Researcher: The target is ribonuclease P protein component 2 from Acidilobus.
Target sequence: MITKPSGRPERKARVRRRYIVFEVLTAAELKEDSVRRALESKFQEIFGSESLVLSSFKVIHYDSRLHRGIVRVKSKYTDYAMAVMGLVREIDGVGLLMYPIATSGTVRRAMRKLQKS
Starting antibody, heavy and light variable domains: VH: QVQLVQSGAEVKKPGASVKVSCKASGYTSTVYFMNWVRQAPGQGLEWMGLILTIPGKTNYAQKLQGRVTMTTDTSTSTAYMELRSLRSDDTAVYYCARQLYPGGLDYWGQGTLVTVSS VL: DIQMTQSPSSLSASVGDRVTITCKASQNVNLFLGWYQQKPGKAPKRLIYSYNRLQSGVPSRFSGSGSGTEFTLTISNLQPEDFATYYCQQDRGNSITFGQGTKLEIK

Structure prediction before any mutation:
């Protein structure tokens, strides 16, 4: 927030995050660590290590029975996260498709959206 | 709503080049795949290649390697496809088509007729 | 490249009919199969993605099924606007390939 000329200090812009709920179409139950490695390594492969750090891209949750997870990313990098999901086509030798099903501004809302059918 | 608007029809001689533009509007996303697909008169659809807008990576159909260049200008939301060393069998309608997650070509341009004749 | 073969290449049917179009892939395309409709002079329109998922705004009389190398588009209760050419499309490999098309005509 920028102060008026009358003198309150400028607030720094908040870093805004988005939580992307995604689903995986696959026959296999995948482990969270496998999903995390696949997404984070693909992000790094395509956009580089600096972008991975700057975006705060991370898989913060994955439910193997629901085939659903949550990616955290800074708001301005949401498009990068969406692209990476489209580029992950295989995990542990199993073909798959990942796609976003919802977004939210909080982990709590993302967890609720993950669990709705 | 997403719209893809392509440049107008072109008539070319064999050996020339053509550059077709595809301007995207209504997008909220800056990172996506732009695909190019052509269709010769009375024929089916032929994929030519794609470009990922950021960081600009391309993948071209093998039969067109060396003759095609795909680029983007993110400041104007415009994709370009240039086909060089034109032959009469390059006569076709050329489409741009967006691919955004989840897969497939969900939005298509109106098509650009390129006619190659001596 | 993965070759996609459609059958039949053409088909005649009446309004109200149920029709089936088959698409075979030369190798396993997993779930990475789409169906497109094209009318003369128009760009193709996506109907189905990920083999069985209906595009938003497409009538539920369209459905997709199949797996691996063999896929089917079914159109139930055929309507006048459904007479068009239909293409299957795979995008598992590094390249996209389309079937040769199936022309659906009024009987």
């Amino acid at each position: 927030m920028i102060t008026k000329p009358s003198g309150r200090p400028e607030r720094k812009a908040r870093v805004r995050r988005r939580y992307i709920v995604f689903e995986v179409l696959t026959a296999a139950e995948l482990k969270e660590d496998s999903v995390r490695r696949a997404l984070e390594s693909k992000f790094q492969e395509i956009f580089g290590s600096e972008s991975l750090v700057l975006s705060s891209f991370k898989v913060i949750h994955y439910d193997s029975r629901l085939h659903r997870g949550i990616v955290r990313v800074k708001s301005k990098y949401t498009d990068y996260a969406m692209a990476v999901m489209g580029l992950v086509r295989e995990i542990d030798g199993v073909g798959l498709l990942m796609y976003p099903i919802a977004t939210s501004g909080t982990v709590r809302r993302a967890m609720r959206k993950l669990q709705k059918s | 709503q997403v719209q893809l608007v392509q440049s107008g029809a072109e008539v070319k001689k064999p050996g020339a080049s053509v550059k077709v533009s595809c301007k995207a509007s209504g997008y909220t996303s800056t990172v996506y795949f732009m695909n190019w697909v052509r269709q010769a008169p009375g024929q089916g659809l032929e994929w030519m290649g794609l470009i990922l807008t950021i960081p600009g990576k391309t993948n071209y159909a093998q039969k067109l390697q060396g003759r095609v260049t795909m680029t983007t200008d993110t400041s104007t939301s415009t994709a370009y496809m240039e086909l060089r060393s034109l032959r009469s069998d390059d006569t076709a309608v050329y489409y741009c088509a967006r691919q955004l997650y989840p897969g497939g070509l969900d939005y298509w341009g109106q098509g650009t007729l390129v006619t190659v004749s001596s | 490249d993965i070759q996609m073969t459609q059958s039949p290449s053409s088909l005649s049917a009446s309004v109200g009919d149920r029709v089936t179009i088959t698409c075979k892939a030369s190798q396993n395309v997993n779930l990475f199969l789409g169906w497109y409709q094209q009318k003369p002079g128009k760009a193709p329109k996506r109907l189905i993605y990920s083999y069985n998922r209906l595009q938003s705004g497409v009538p539920s009389r369209f459905s997709g099924s199949g797996s691996g190398t063999e896929f089917t588009l079914t159109i139930s209760n055929l309507q006048p606007e459904d007479f068009a050419t239909y293409y299957c499309q795979q995008d598992r490999g590094n390249s996209i390939t389309f079937g040769q098309g199936t022309k659906l005509e009024i009987k």
Every structure and every effect on binding discussed here is computed, read from a structure prediction model's scoring of the interface, and none is measured.

Researcher: Counting sequentially along each chain, the first variant is heavy Val31→Ala/Tyr101→Glu. Val31, in CDR-H1, nestles against the target's Phe47, Asp79, Tyr80 and Ala83. Tyr101, in CDR-H3, rests on the target's Gly86 and Pro100. What happens?

Modeller: The variant scores far below the starting design, which stays the working design. The model cannot place either new residue reliably, so there are no new contacts to read. Alanine offers less greasy surface than valine, and glutamate puts a charge where an aromatic ring sat. Either could plausibly hurt, and the pair cannot say which does.

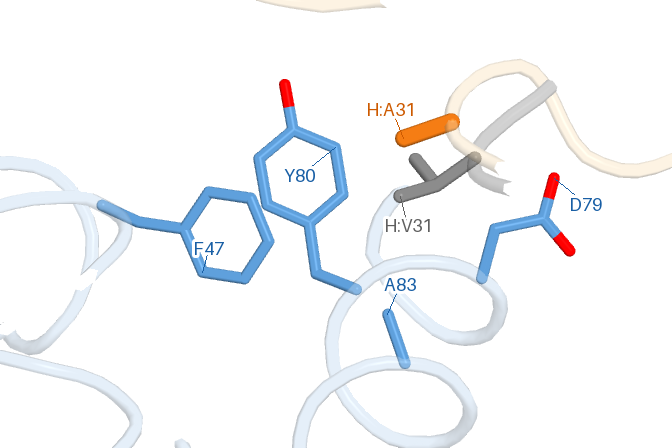
Heavy Val31→Ala near the target's Phe47, Asp79, Tyr80 and Ala83 (blue), with the old side chain in gray and the new one in orange, laid onto the earlier design's pose. These views use one predicted model apiece and draw its polar contacts as dashes; the description keeps to bonds found in a majority of the models.

Researcher: Next is heavy Tyr101→Phe/light Leu31→Ile. Tyr101 still rests on the target's Gly86 and Pro100, and light Leu31, in CDR-L1, covers the target's Leu96.

Modeller: This one outperforms the starting design in silico and becomes the working design. Light Ile31 now lies against the target's Gly95 as well as Leu96. Nearby, light Asn30 gains a hydrogen bond to the backbone of the target's Gly93, and light Ser50 meets the target's Leu97. Heavy Phe101 shows no lasting contact in this model. The gains cluster on the light chain, which hints at the isoleucine, but the two substitutions came together and the credit stays shared.

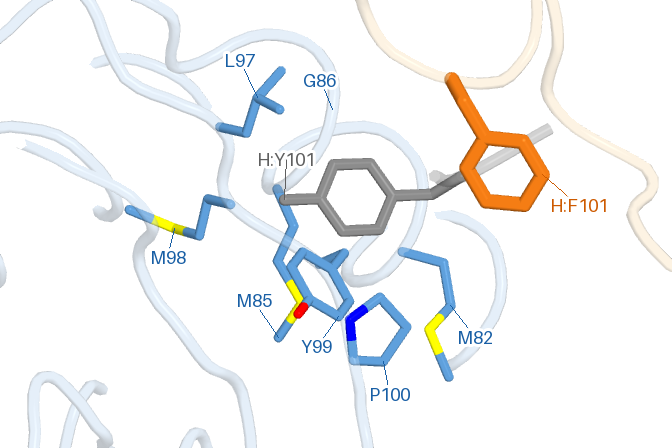
Heavy Tyr101→Phe beside the target's Met82, Met85, Gly86, Leu97, Met98, Tyr99 and Pro100.

Researcher: What if light Ile31→Val trims that side chain? Ile31 touches the target's Gly95 and Leu96.

Modeller: It is predicted to be deleterious, so isoleucine stays. Val31 holds on to neither target residue. The neighbours loosen too: light Asn30 loses its bond to Gly93, light Phe32 leaves the target's Glu90, and light Ser50 leaves Leu97. Heavy Ser29 does pick up a hydrogen bond to the target's Asp79. Valine is just as greasy but smaller, so the likely cause is lost reach.

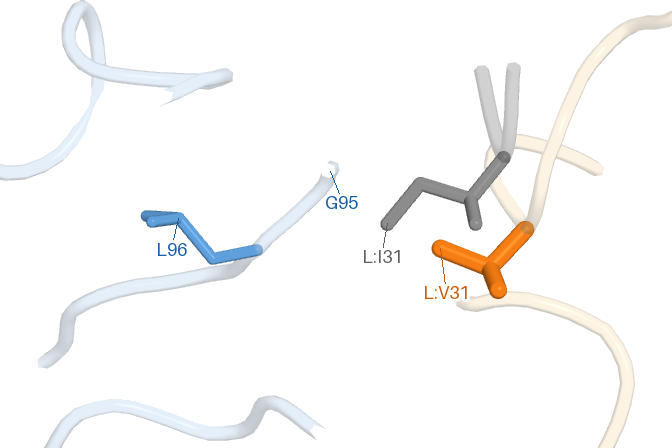
Light Ile31→Val facing the target's Gly95 and Leu96.

Researcher: The variant after that is light Asp91→Gly/Arg92→Asn, both in CDR-L3. Asp91 makes a backbone hydrogen bond to the target's Arg89 and a salt bridge with it, while Arg92 makes a salt bridge with the target's Glu90.

Modeller: It ranks far lower in silico, and the working design is unchanged. Neither new residue is placed with any confidence. The pair strips out two charges that each face an opposite charge on the target, which probably weakens this edge, though their shares cannot be separated.

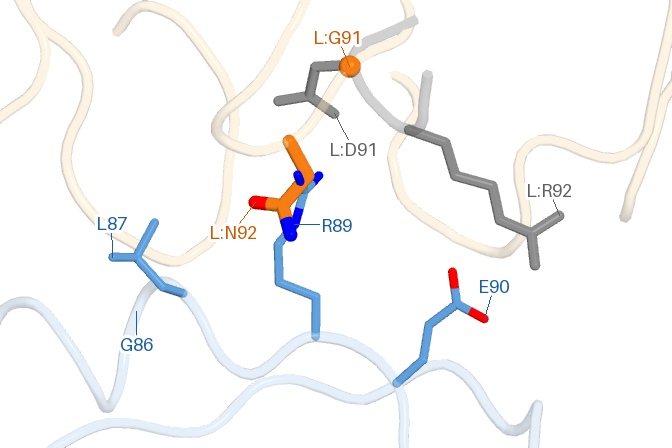
Light Asp91→Gly and Arg92→Asn near the target's Gly86, Leu87, Arg89 and Glu90, laid onto the earlier design's pose.

Researcher: Then take position 91 alone: light Asp91→Ser, with Asp91 bonded to the target's Arg89 as before.

Modeller: Predicted to be neutral. The working design keeps its aspartate. Ser91 retains the backbone hydrogen bond to Arg89 and adds a side-chain hydrogen bond in place of the salt bridge, although light Asn30 loses its bond to Gly93. A small polar group seems able to stand in for the charge here.

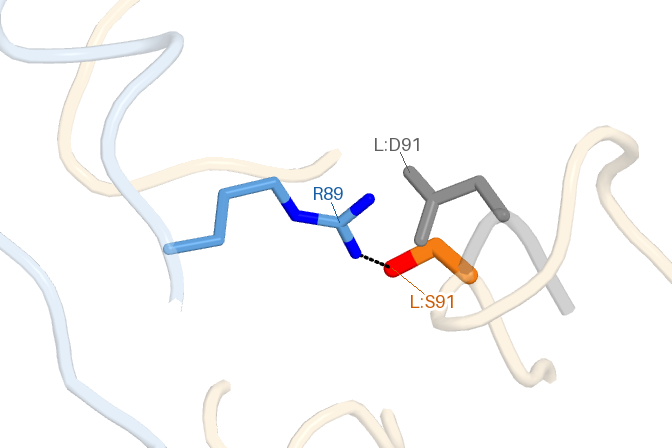
Light Asp91→Ser beside the target's Arg89.

Researcher: Now heavy Thr30→Pro/light Arg53→Thr. Thr30, in CDR-H1, hydrogen-bonds to the target's Asp79 through both its backbone and its side chain. Arg53, in CDR-L2, lies along the target's Leu97.

Modeller: The variant scores far below the working design, which carries on as it was. Pro30 still sits against Asp79, but both hydrogen bonds are gone, and light Thr53 finds no stable partner. Light Asn30 gains a hydrogen bond to the target's Glu90. Proline's side chain has no polar group to offer an aspartate, and threonine is much shorter than arginine; either loss may matter.

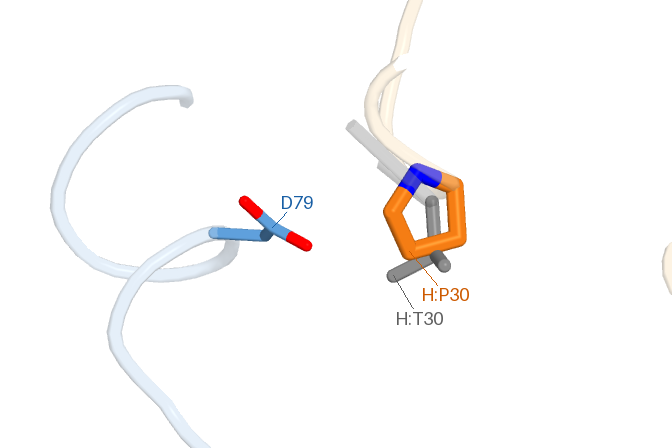
Heavy Thr30→Pro beside the target's Asp79.

Researcher: Consider heavy Pro102→Ile/light Asn30→Asp. Pro102, in CDR-H3, touches the target's Leu97. The side chain of light Asn30 hydrogen-bonds to the backbone of the target's Gly93 and Gly95.

Modeller: Far lower in the predicted ranking, so neither substitution is kept. Heavy Ile102 moves to the target's Tyr99. Light Asp30 merely grazes Gly95, light Ile31 comes away from Gly95 and Leu96, and light Phe32 leaves Glu90. Bringing a negative charge near Glu90 is one plausible problem, but the isoleucine could contribute as well.

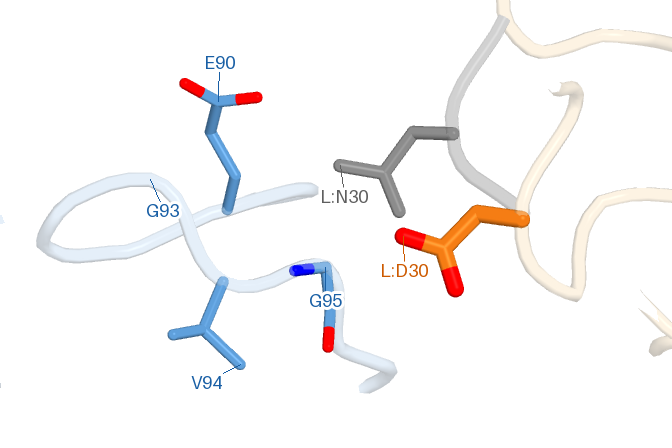
Light Asn30→Asp near the target's Glu90, Gly93, Val94 and Gly95.

Researcher: And light Asn30→Gln/Arg92→Lys? Asn30 bonds to the Gly93 and Gly95 backbone, and Arg92 pairs with the target's Glu90.

Modeller: It underperforms by a wide margin in silico, leaving the working design in place. The whole pose shifts. Gln30 bonds to Glu90 instead of the glycines, Lys92 settles on nothing, and light Ile31, Phe32 and Ser50 lose contacts with Gly95, Glu90 and Leu97 respectively. Lysine keeps the positive charge, so charge alone does not appear to secure the pairing with Glu90; the longer glutamine may also disturb the loop.

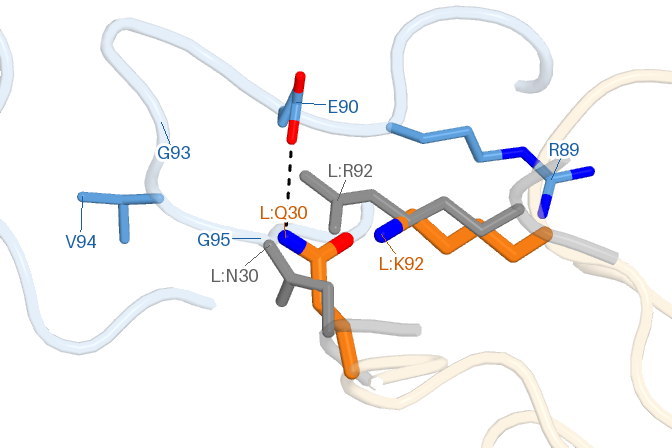
Light Asn30→Gln and Arg92→Lys near the target's Arg89, Glu90, Gly93, Val94 and Gly95.

Researcher: Heavy Pro102→Gly comes next, on its own. Pro102 touches the target's Leu97.

Modeller: This variant ranks higher and becomes the working design. Gly102 itself hardly meets Leu97. Around it, though, heavy Phe101 now lies against the target's Met82, and light Arg53 reaches the target's Leu25. Glycine is smaller and more flexible than proline, which may let its neighbours settle better.

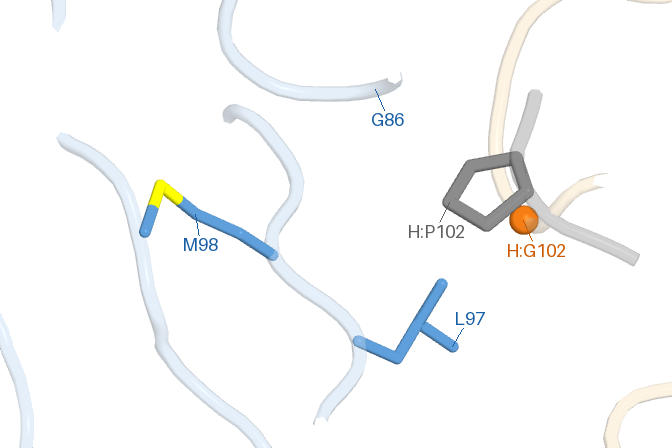
Heavy Pro102→Gly near the target's Gly86, Leu97 and Met98.

Researcher: How does heavy Ile54→Leu/Leu100→Ser fare? Ile54, in CDR-H2, sits on the target's Tyr80; Leu100, in CDR-H3, only brushes the target's Ala83 and Gly86.

Modeller: It is predicted to be strongly deleterious, and both original residues stay. Leu54 makes only glancing contact with Tyr80 and the target's Phe47, and Ser100 reaches nothing consistently. Heavy Ser29 gains a hydrogen bond to Asp79. Leucine is as greasy as isoleucine but branches differently, so its shape may suit Tyr80 less well. Serine is also smaller and more polar than leucine, and the pair leaves the blame undivided.

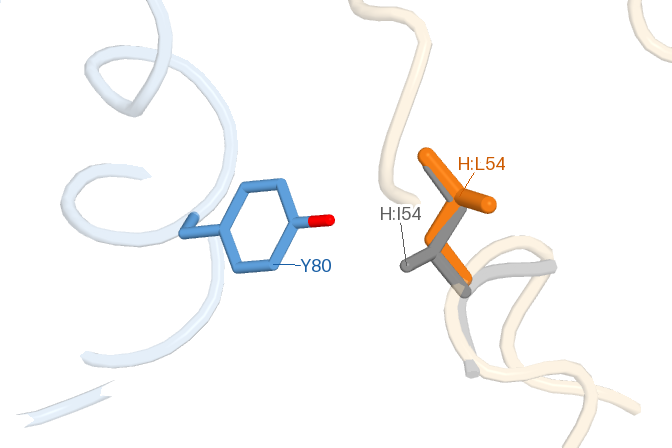
Heavy Ile54→Leu beside the target's Tyr80.

Researcher: Now heavy Val31→Leu/Phe101→Leu. Val31 contacts the target's Phe47, Asp79, Tyr80 and Ala83, while Phe101 contacts the target's Met82, Gly86 and Pro100.

Modeller: The drop in predicted rank is large, and the working design does not change. Oddly, the new residues keep all those contacts, and Leu101 even adds Ala83. The losses are next door: heavy Thr30 gives up both hydrogen bonds to Asp79, and heavy Ile54 leaves Tyr80. The bulkier Leu31 may crowd those neighbours, but losing the aromatic ring at 101 could matter too.

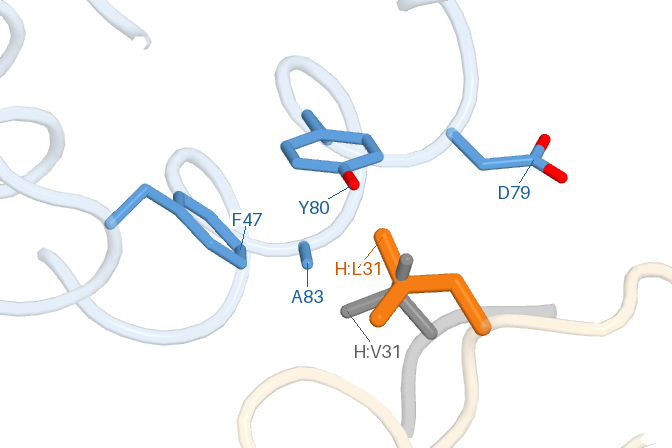
Heavy Val31→Leu among the target's Phe47, Asp79, Tyr80 and Ala83.

Researcher: Position 31 again, singly: heavy Val31→Thr, with valine on the same four target residues.

Modeller: It scores far below the working design, so valine remains. Thr31 keeps Phe47 and Ala83 but loses Asp79 and Tyr80, and heavy Thr30 loses its side-chain hydrogen bond to Asp79. A new backbone-to-backbone hydrogen bond between heavy Gly102 and the target's Gly86 does not make up for it. Threonine is close to valine in size, so its polarity is the likelier fault in this greasy spot.

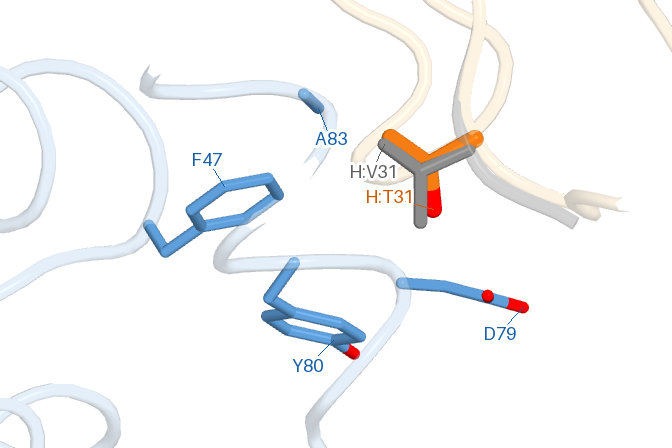
Heavy Val31→Thr among the target's Phe47, Asp79, Tyr80 and Ala83.

Researcher: Light Asn30→Asp can also be examined alone. In the working design, the Asn30 side chain hydrogen-bonds to the backbone of the target's Gly93.

Modeller: Predicted to be deleterious, by a plain rather than a large step, and asparagine stays. Asp30 bonds to the backbone of Gly95 instead, and light Phe32 loses Glu90. The added negative charge close to Glu90 is a reasonable suspect.

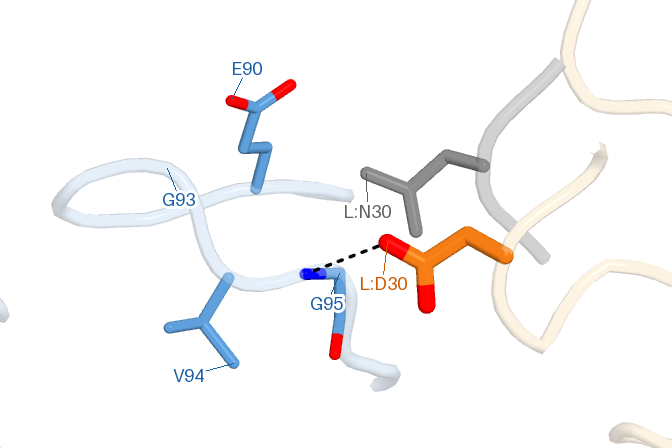
Light Asn30→Asp near the target's Glu90, Gly93, Val94 and Gly95.

Researcher: Does a large ring work in light Ile31→Tyr? Ile31 covers the target's Gly95 and Leu96.

Modeller: It ranks far lower, and isoleucine is retained. Tyr31 does find partners, namely the target's Leu25, Thr26 and Leu96. In exchange, light Asn30 loses Gly93, light Phe32 loses Glu90, and light Arg53 loses Leu25. The ring is probably too big for this spot and displaces its neighbours.

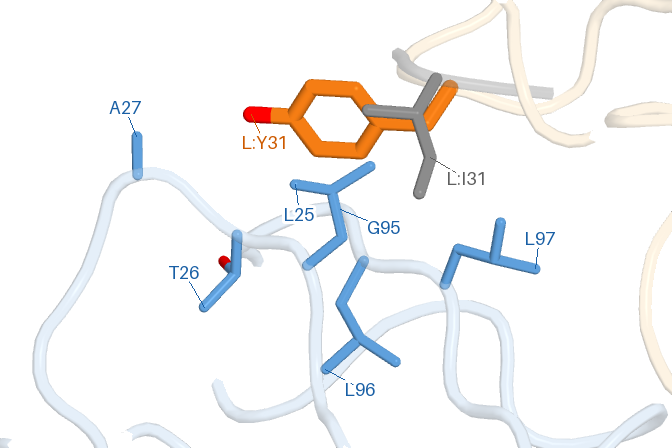
Light Ile31→Tyr near the target's Leu25, Thr26, Ala27, Gly95, Leu96 and Leu97, with the old binder laid onto the new pose.

Researcher: Heavy Phe33→Gln is next. Phe33, in CDR-H1, lies against the target's Leu87.

Modeller: The variant outperforms in silico and becomes the working design. Gln33 only skims Leu87, while light Tyr49 now meets Leu97. The contacts do not really explain the gain; they suggest only that a greasy ring at 33 is not needed.

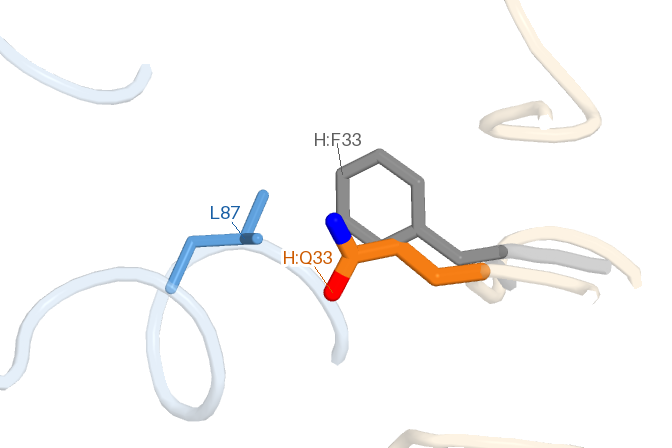
Heavy Phe33→Gln beside the target's Leu87.

Researcher: And light Tyr49→Leu? Tyr49 is a framework residue, resting on the target's Leu97.

Modeller: The predicted rank is about the same, so the tyrosine stays. Leu49 has only slight contact with Leu97, which suggests that this contact carries little weight.

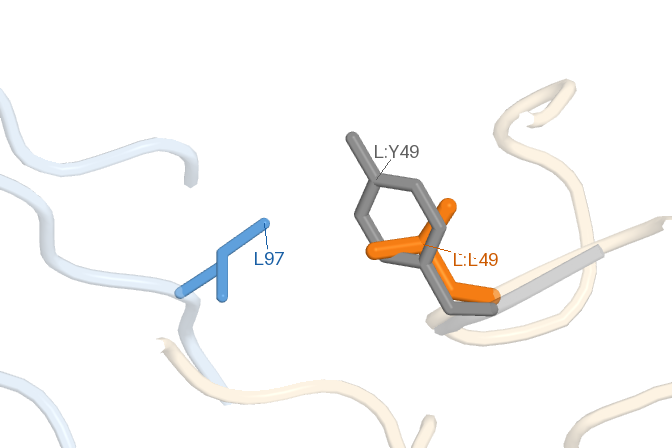
Light Tyr49→Leu beside the target's Leu97.

Researcher: Which design stands at the end, then?

Modeller: The one carrying heavy Phe33→Gln, Tyr101→Phe and Pro102→Gly with light Leu31→Ile. It ranks far above the starting design in silico, though whether it truly binds is unknown.
Final design, heavy and light variable domains: VH: QVQLVQSGAEVKKPGASVKVSCKASGYTSTVYQMNWVRQAPGQGLEWMGLILTIPGKTNYAQKLQGRVTMTTDTSTSTAYMELRSLRSDDTAVYYCARQLFGGGLDYWGQGTLVTVSS VL: DIQMTQSPSSLSASVGDRVTITCKASQNVNIFLGWYQQKPGKAPKRLIYSYNRLQSGVPSRFSGSGSGTEFTLTISNLQPEDFATYYCQQDRGNSITFGQGTKLEIK

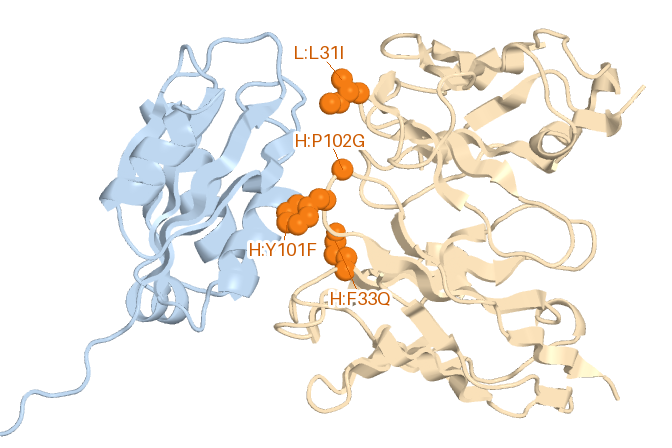
The whole final complex, with the target in pale blue, the binder in pale orange, and the side chains that differ from the start as orange spheres.

Researcher: What does this target want from a binder?

Modeller: On the heavy chain, the predictions favor a compact, greasy valine at 31, against the target's Phe47, Asp79, Tyr80 and Ala83. Threonine fails there alone, and alanine and leucine appear only in failing pairs. Beside it, Thr30 bonds to Asp79 and Ile54 covers Tyr80; both seem worth keeping, though their replacements were tried only in pairs. At 101 an aromatic residue looks safest, with glutamate and leucine both appearing in poor pairs. Position 102 favors glycine over proline, and 33 favors glutamine over phenylalanine.

On the light chain, position 31 wants isoleucine: valine is too small and tyrosine apparently too large. Position 30 wants asparagine, whose side chain reaches the target's glycine backbone; aspartate is worse, and glutamine is doubtful. Facing Arg89, position 91 accepts aspartate or serine, so a small polar group is enough. Arginine is the best-supported choice at 92, opposite Glu90, and at 53, near Leu25 and Leu97, although again only pairs tested them. Position 49 tolerates tyrosine or leucine.

What the predictions advise against is polarity at heavy 31, extra negative charge at light 30, and a change of size at light 31, even where the new side chain finds contacts of its own.